# Design review of a nanobody against an Epilithonimonas hungarica sorting domain protein

The starting design was a 121-residue nanobody (VHH), modelled with all three CDRs and part of its framework against a Por secretion system C-terminal sorting domain-containing protein from Epilithonimonas hungarica. Every structure and outcome here came from computation rather than measurement.

Target sequence: MGIVALMNIKNSIKVYPNPVSAGNQYTVNITWDGPALNQIYNLQVYNGNGGYVFGYQPTNGINYTTFSLQNQLPGIFIVNFTLNTGQVISKNILKW

Starting design: QVQLVESGGGSVQAGGSLRLSCAASGVLTDNSLLGWFRQAPGKQREFVAAIVLSGGITYYADSVKGRFTITRDNAKNTMYLQMDSLKPEDTAVYYCNAKRILRSGSYEDYWGQGTQVTVSS

A model of the two together, with the target as the first chain:
């Protein structure tokens, strides 16, 4: 798919709160609606050293997931969304 | 040990600008996080902006996006917060914070003493 369609999908994926903090027990919420709905094959989360943290493969009709970063050091985490097309979209999470 | 000293606070009319500085003494690791928080009277301290030293990636609270800019001068070991288009709602004590990641799998948390920013209408 073209770059405008990818940007629309990326913009419809929400990762929150960002930063995550102790006030919510470092819980990350990810939602995908509109252009991203039913487009995500899986997502994988990595820490700043490339270590695997979390993975999720959505089923049809599911548009959210949650996970905790409580056992991770503060820093940047990368969420890679692999689309059904095989293309990858990335978003960052700051754990503070 | 790391010590943080804020400066640049003051009073300004709405629409004006201020630039805060946070000078760090001591050694910060490449994976350290530097940030600004603020606390208005009667409110909880809230996140404003952060910069991650590795890669220089920045994050902003929604309430300040497009108006505030965080930067770092590595040579001076100093972080800056440029605050433009200031509003009365930005009135608060602004705190500099650093998190230094330790090899033990924990981190050290350092706070400055704070600097007052007052925005009058």
């Amino acid at each position: 798919m073209g770059i405008v369609a990818l940007m629309n999908i990326k913009n419809s994926i929400k990762v929150y709160p960002n930063p995550v903090s102790a006030g919510n027990q470092y819980t990350v919420n990810i939602t995908w609606d509109g252009p991203a709905l039913n487009q995500i094959y899986n997502l994988q989360v990595y820490n700043g050293n490339g270590g695997y943290v979390f993975g999720y493969q959505p089923t049809n009709g599911i548009n959210y997931t949650t996970f905790s970063l409580q056992n991770q050091l503060p820093g940047i985490f990368i969420v890679n969304f692999t689309l059904n097309t095989g293309q990858v979209i990335s978003k960052n999470i700051l754990k503070w | 040990q790391v010590q943080l000293v804020e400066s640049g606070g003051g009073s300004v009319q709405a629409g004006g600008s201020l630039r805060l500085s946070c000078a760090a003494s001591g050694v910060l690791t490449d994976n350290s996080l530097l940030g600004w928080f603020r606390q208005a009277p009667g409110k909880q301290r809230e996140f404003v902006a952060a910069i991650v030293l590795s890669g220089g990636i920045t994050y902003y609270a929604d309430s300040v996006k497009g108006r505030f800019t965080i930067t770092r001068d590595n040579a001076k070991n100093t972080m800056y917060l440029q605050m433009d288009s200031l509003k009365p709602e930005d009135t608060a004590v602004y705190y500099c914070n650093a998190k230094r990641i330790l090899r033990s799998g924990s981190y050290e948390d350092y706070w400055g003493q704070g600097t007052q920013v007052t925005v009058s209408s």

Numbering runs sequentially along each chain, not by an antibody scheme. Binder L33 lay across target P74, G75, L94 and W96. Binder F37, A50, N97 and K99 gathered around that tryptophan, with N97 hydrogen-bonded to it, while K99, I101 and Y107 of CDR3 met target P74. In CDR2, V52 and I57 covered target I76, and Y59 rested on target N18 and L94. Framework F47 reached target P19.

1. The first candidate was L33F/L34R/G35S/Y59P. Binder L33 had spanned target P74, G75, L94 and W96, L34 and G35 had grazed that tryptophan, and Y59 had met target N18 and L94. Against the target, this form was predicted to perform far worse than the running best, the starting design. No reliable pose emerged. Crowding near target W96 or a proline distorting the binder's backbone could have been responsible, but the swaps were not separated.

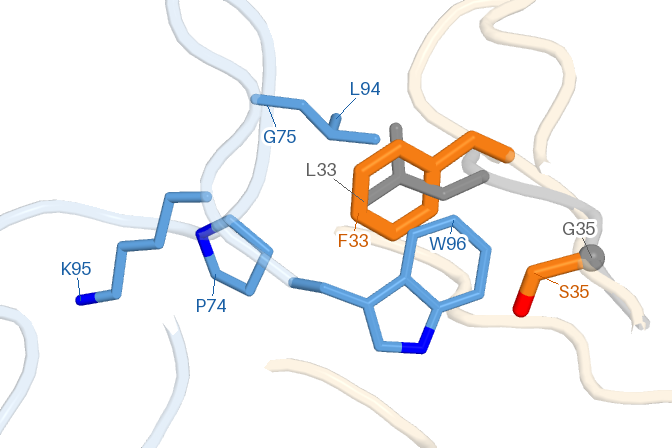
L33F and G35S laid onto the earlier design's pose near target P74, G75, L94 and W96, with old side chains gray, new ones orange and target residues blue. The close-ups each come from a single predicted structure, whose polar contacts are dashed; some don't hold up in repeat predictions, and the text doesn't count them.

2. Y59T/G105R replaced the tyrosine on target N18 and L94 and a CDR3 glycine that brushed target L73. The predicted binding verdict was neutral, and the starting design stayed. T59 kept target L94 but lost N18, while R105 only skimmed target N71 and L73. The aromatic ring at binder position 59 therefore seemed dispensable.

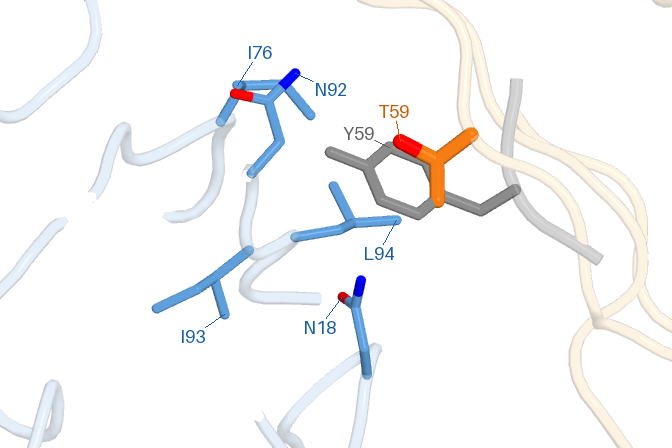
Y59T beside target N18, I76, N92, I93 and L94.

3. V52T/G105L/S106I/Y107K changed the valine on target I76, two residues at the edge of target L73, and the tyrosine on target P74. In the prediction, these swaps left the binder holding the target less tightly, and they were dropped. The variant could not be placed with confidence. Rings stack well on proline, so losing Y107 was a plausible cost, though an untested one.

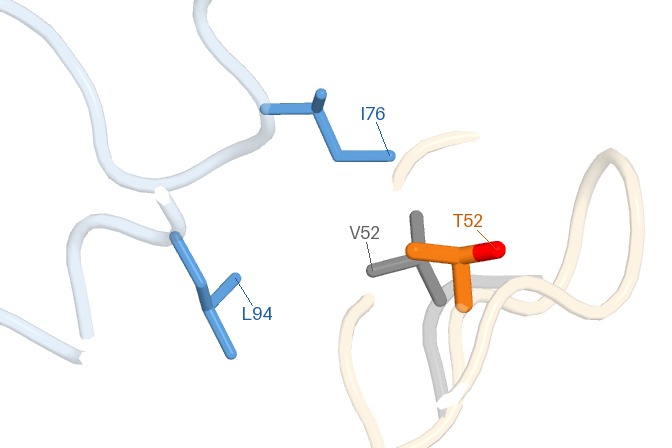
V52T laid onto the earlier design's pose, with target I76 and L94.

4. L34P/G105Y altered residues that had lightly touched target W96 and L73, respectively. The complex was predicted to bind far less tightly than the running best, which stayed in place. There was no dependable pose to inspect. Proline removes a backbone hydrogen-bond donor and may have disturbed the structure supporting binder L33.

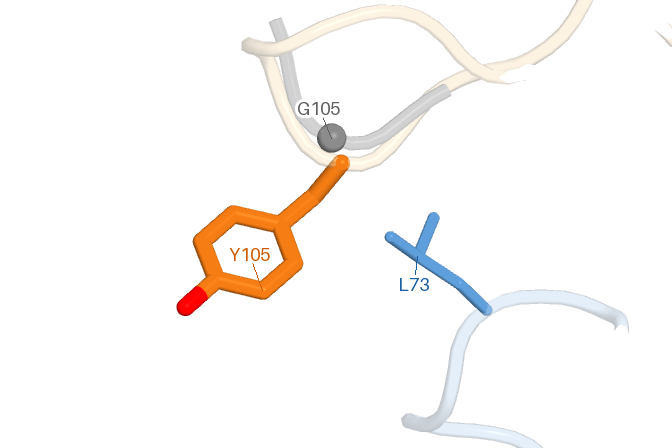
G105Y beside target L73.

5. T29V/I57F/S104R/G105S swapped the isoleucine on target I76 and the glycine near target L73, along with T29 and S104, which had no lasting contact. This form was computed to perform on a par with the running best and was not kept. F57 still covered target I76, S105 stayed marginal, and V29 and R104 found no steady partner. Binder L33 lost target L94. The larger ring apparently fitted without reaching anything new.

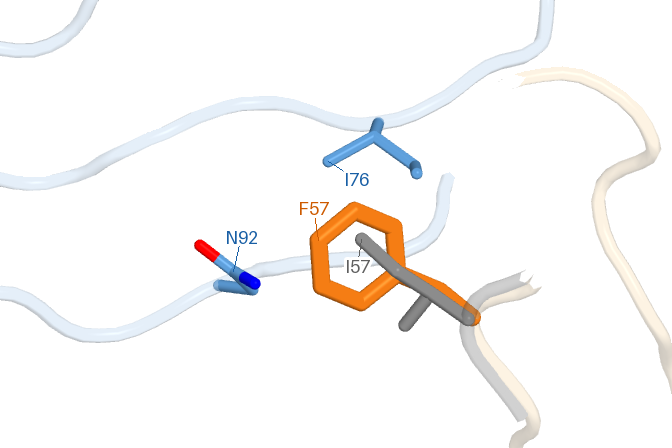
I57F beside target I76 and N92.

6. G105Y alone replaced the glycine that brushed target L73. The modelled verdict on binding was neutral, so the starting design remained. Y105 also made only glancing contact with that leucine. Because the tyrosine was harmless by itself, L34P became the likely cause of the loss in candidate 4.

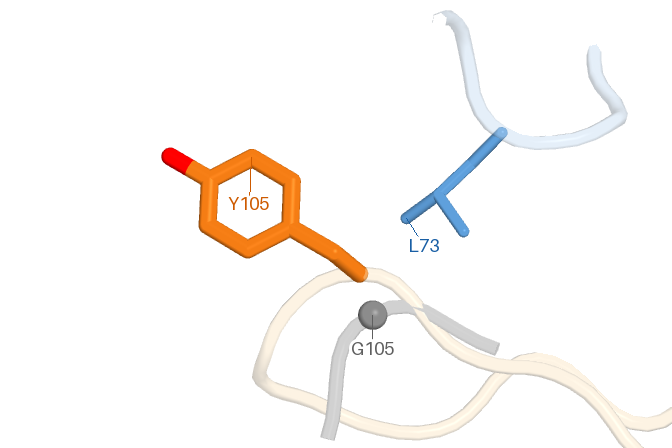
G105Y with target L73.

7. V52D/Y59I/I101Y/G105Y changed the valine on target I76, the tyrosine on target N18 and L94, the isoleucine on target P74 and the glycine near target L73. These swaps were predicted to leave the binder gripping more tightly, and the candidate became the running best. I59 lay against target I76, N92, I93 and L94. Y101 covered target L73 and P74 and hydrogen-bonded to the proline's backbone, while Y105 leaned on target L73 and bonded to the backbone of target N71. D52 largely withdrew from target I76, and binder L33 traded target P74 for I76. A branched aliphatic side chain plausibly suited the hydrophobic strands, and tyrosines offered the target loop both a ring and a hydroxyl, but no single swap could be credited.

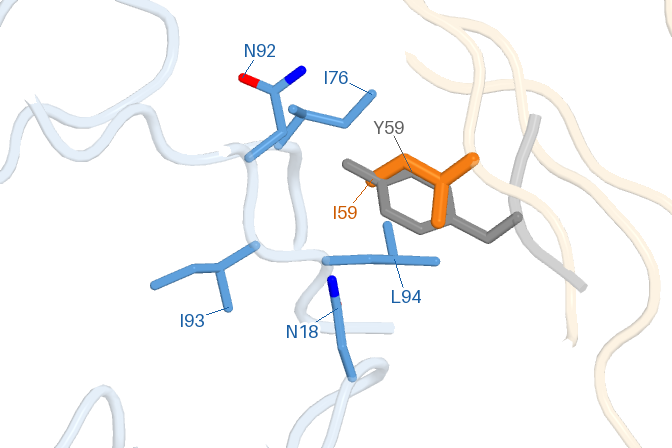
Y59I among target N18, I76, N92, I93 and L94.

8. D52G/Y101F/Y105K/Y107R replaced the aspartate near target I76 and the CDR3 tyrosines around target L73 and P74, including those bonded to the target backbone. The resulting complex was expected to bind far less tightly than the running best and was set aside. No trustworthy pose was found. Stripping hydroxyls and rings from this loop may have undone its fit. As in candidate 3, a positive residue at binder position 107 accompanied a loss, again among other swaps.

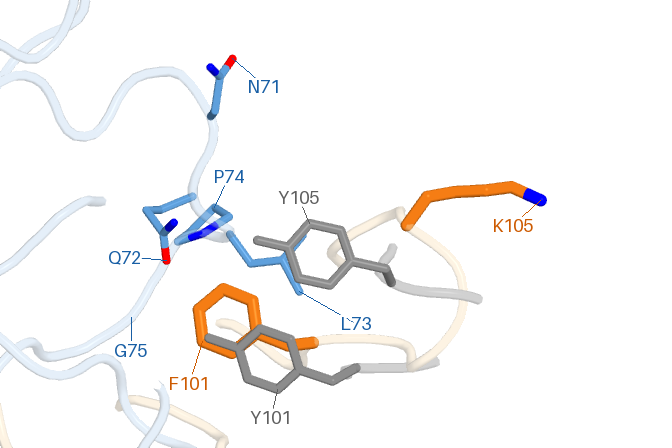
Y101F and Y105K along target N71, Q72, L73, P74 and G75.

9. I57A shortened a CDR2 side chain that rested on target I76. Against the target, this form was predicted to perform better than the running best, and it took over. A57 still touched target I76, binder T58 gained a backbone hydrogen bond to target N92, and binder L33 recovered target P74. The smaller side chain probably let CDR2 settle against the target strand.

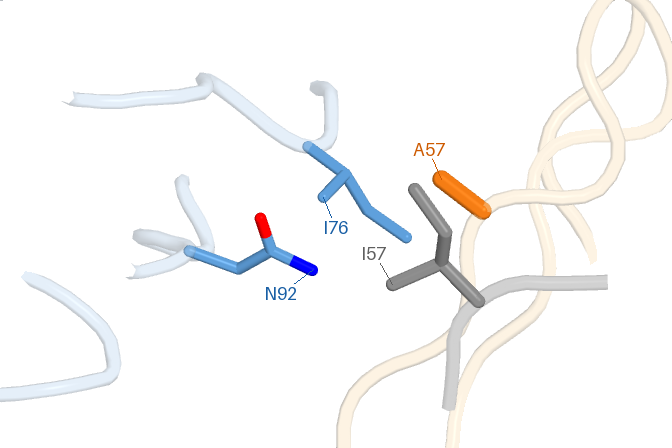
I57A beside target I76 and N92.

10. L34F/N97D involved two neighbours of target W96. Binder L34 had grazed it, and N97 had pressed against it, by then without its original hydrogen bond. The computed binding verdict was favorable, and both swaps were carried forward. D97 hydrogen-bonded to the tryptophan, F34 remained peripheral, and binder A50 shifted from target W96 to L94. A carboxylate is a good acceptor for an indole NH, which could explain the gain, although F34 may also have helped from within the fold.

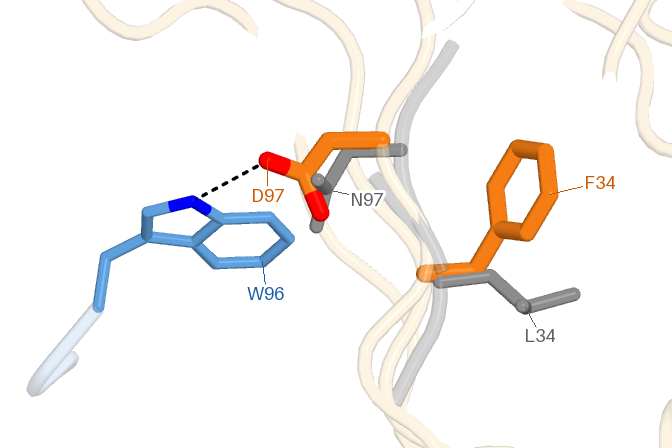
N97D and L34F beside target W96.

11. A57W replaced the alanine lying on target I76. This swap was predicted to leave the binder attached far less tightly, so alanine stayed. W57 still met target I76, and the contacts alone did not explain the drop. Phenylalanine had been tolerated here in the starting background, but tryptophan was probably too bulky for the close approach that alanine allowed.

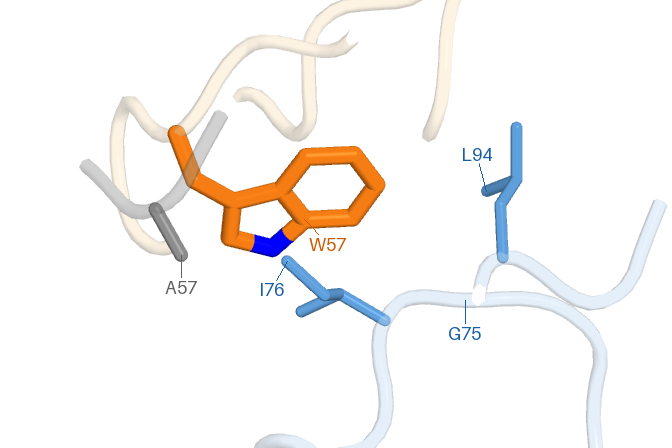
A57W near target G75, I76 and L94.

12. L33A/G35R/I51V/S54V changed the leucine spanning target P74, G75, I76 and W96, plus residues that skimmed target W96, I76 and G48, respectively. The modelled complex bound far less tightly than the running best and was discarded. Its pose was uncertain. Alanine may have left a hollow at the centre of the interface, and arginine may not have fitted where glycine had been.

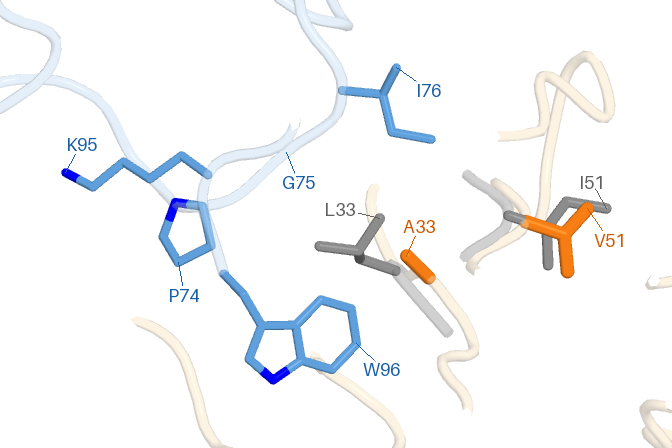
L33A and I51V laid onto the earlier design's pose, with target P74, G75, I76 and W96.

13. L33M/F34M/G35Y/D97V replaced the same central leucine, two residues at the fringe of target W96, and the aspartate bonded to it. This form was predicted to perform far worse than the running best, which was retained. No convincing placement emerged. Valine could not supply the aspartate's hydrogen bond, and tyrosine may have crowded the tryptophan, but neither effect was isolated.

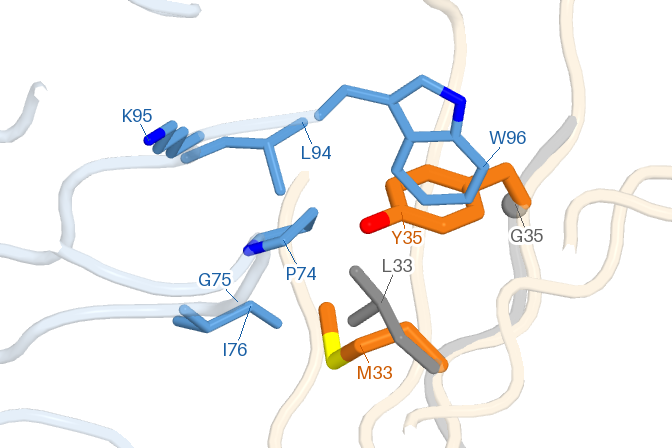
L33M and G35Y laid onto the earlier design's pose, with target P74, I76, L94 and W96.

14. S106G removed a CDR3 side chain that only just reached target L73. The predicted verdict was neutral, and serine stayed. G106 kept the same faint contact, suggesting that the serine hydroxyl contributed little.

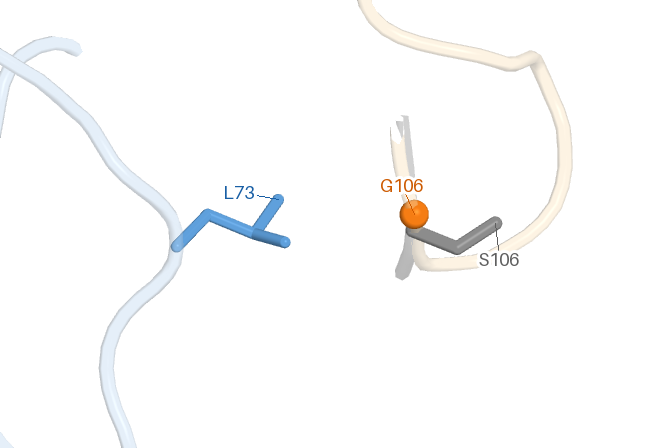
S106G beside target L73.

15. Y105D replaced the tyrosine that leaned on target L73 and bonded to the backbone of target N71. The swap was expected to leave binding about as tight, and the running best was unchanged. D105 lost the hydrogen bond and merely brushed target L73. Those tyrosine contacts evidently mattered less than they appeared to, perhaps because water could replace them at the rim of the site.

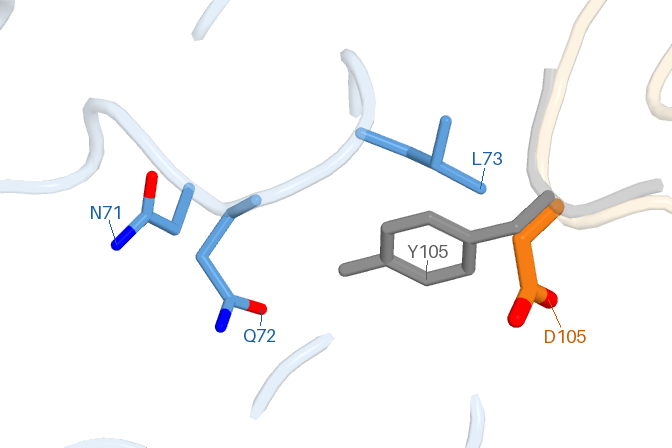
Y105D near target N71, Q72 and L73.

16. T58V/I59V/K99M/Y105L changed the threonine whose backbone bonded to target N92, the isoleucine on target I76 and N92 to L94, the lysine on target P74 and W96, and the tyrosine at target N71 and L73. The complex was predicted to bind far less tightly than the running best and was not adopted. It yielded no reliable pose. Since binder position 105 had tolerated varied residues, the cause more likely lay among the other swaps.

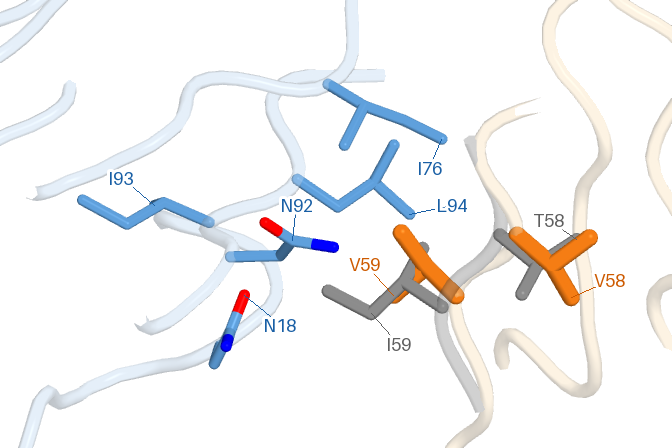
I59V and T58V laid onto the earlier design's pose, with target I76, N92, I93 and L94.

The best design overall was candidate 10, carrying L34F/V52D/I57A/Y59I/N97D/I101Y/G105Y. It was predicted to bind far better than the starting design, with moderate confidence in its modelled interface.

Final design: QVQLVESGGGSVQAGGSLRLSCAASGVLTDNSLFGWFRQAPGKQREFVAAIDLSGGATIYADSVKGRFTITRDNAKNTMYLQMDSLKPEDTAVYYCDAKRYLRSYSYEDYWGQGTQVTVSS

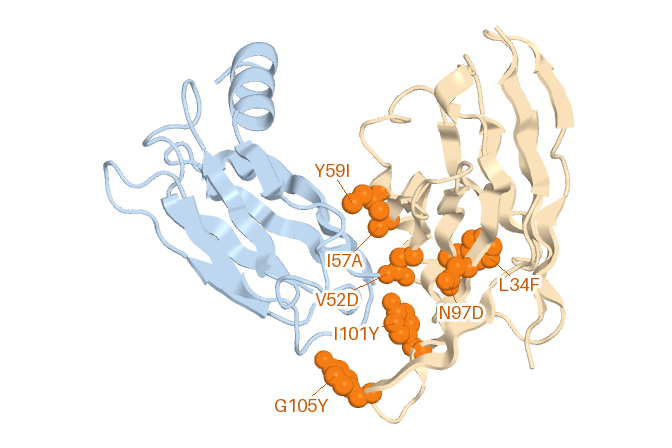
The whole final complex, with the target pale blue, the binder pale orange and side chains that differ from the start as orange spheres.

The predictions favored a binder that covered the hydrophobic patch of target P74, I76, L94 and W96 and added hydrogen bonds around it. At the centre, that meant leucine at binder position 33, with F37, K99 and an acceptor such as D97 against the tryptophan. Along the target strands, it meant a small residue at binder position 57, the only gain traced to a single swap, together with the T58 backbone and hydrophobic F47, A50 and I59. Over target P74, the favored design placed tyrosines at binder positions 101 and 107, while positions 105 and 106 were forgiving.

The predictions argued most clearly against tryptophan at binder position 57 and proline at 34. Replacing binder L33, enlarging G35 or putting a positive charge at 107 also accompanied weaker predicted binding each time, but those swaps always came in groups, so their individual costs remained uncertain.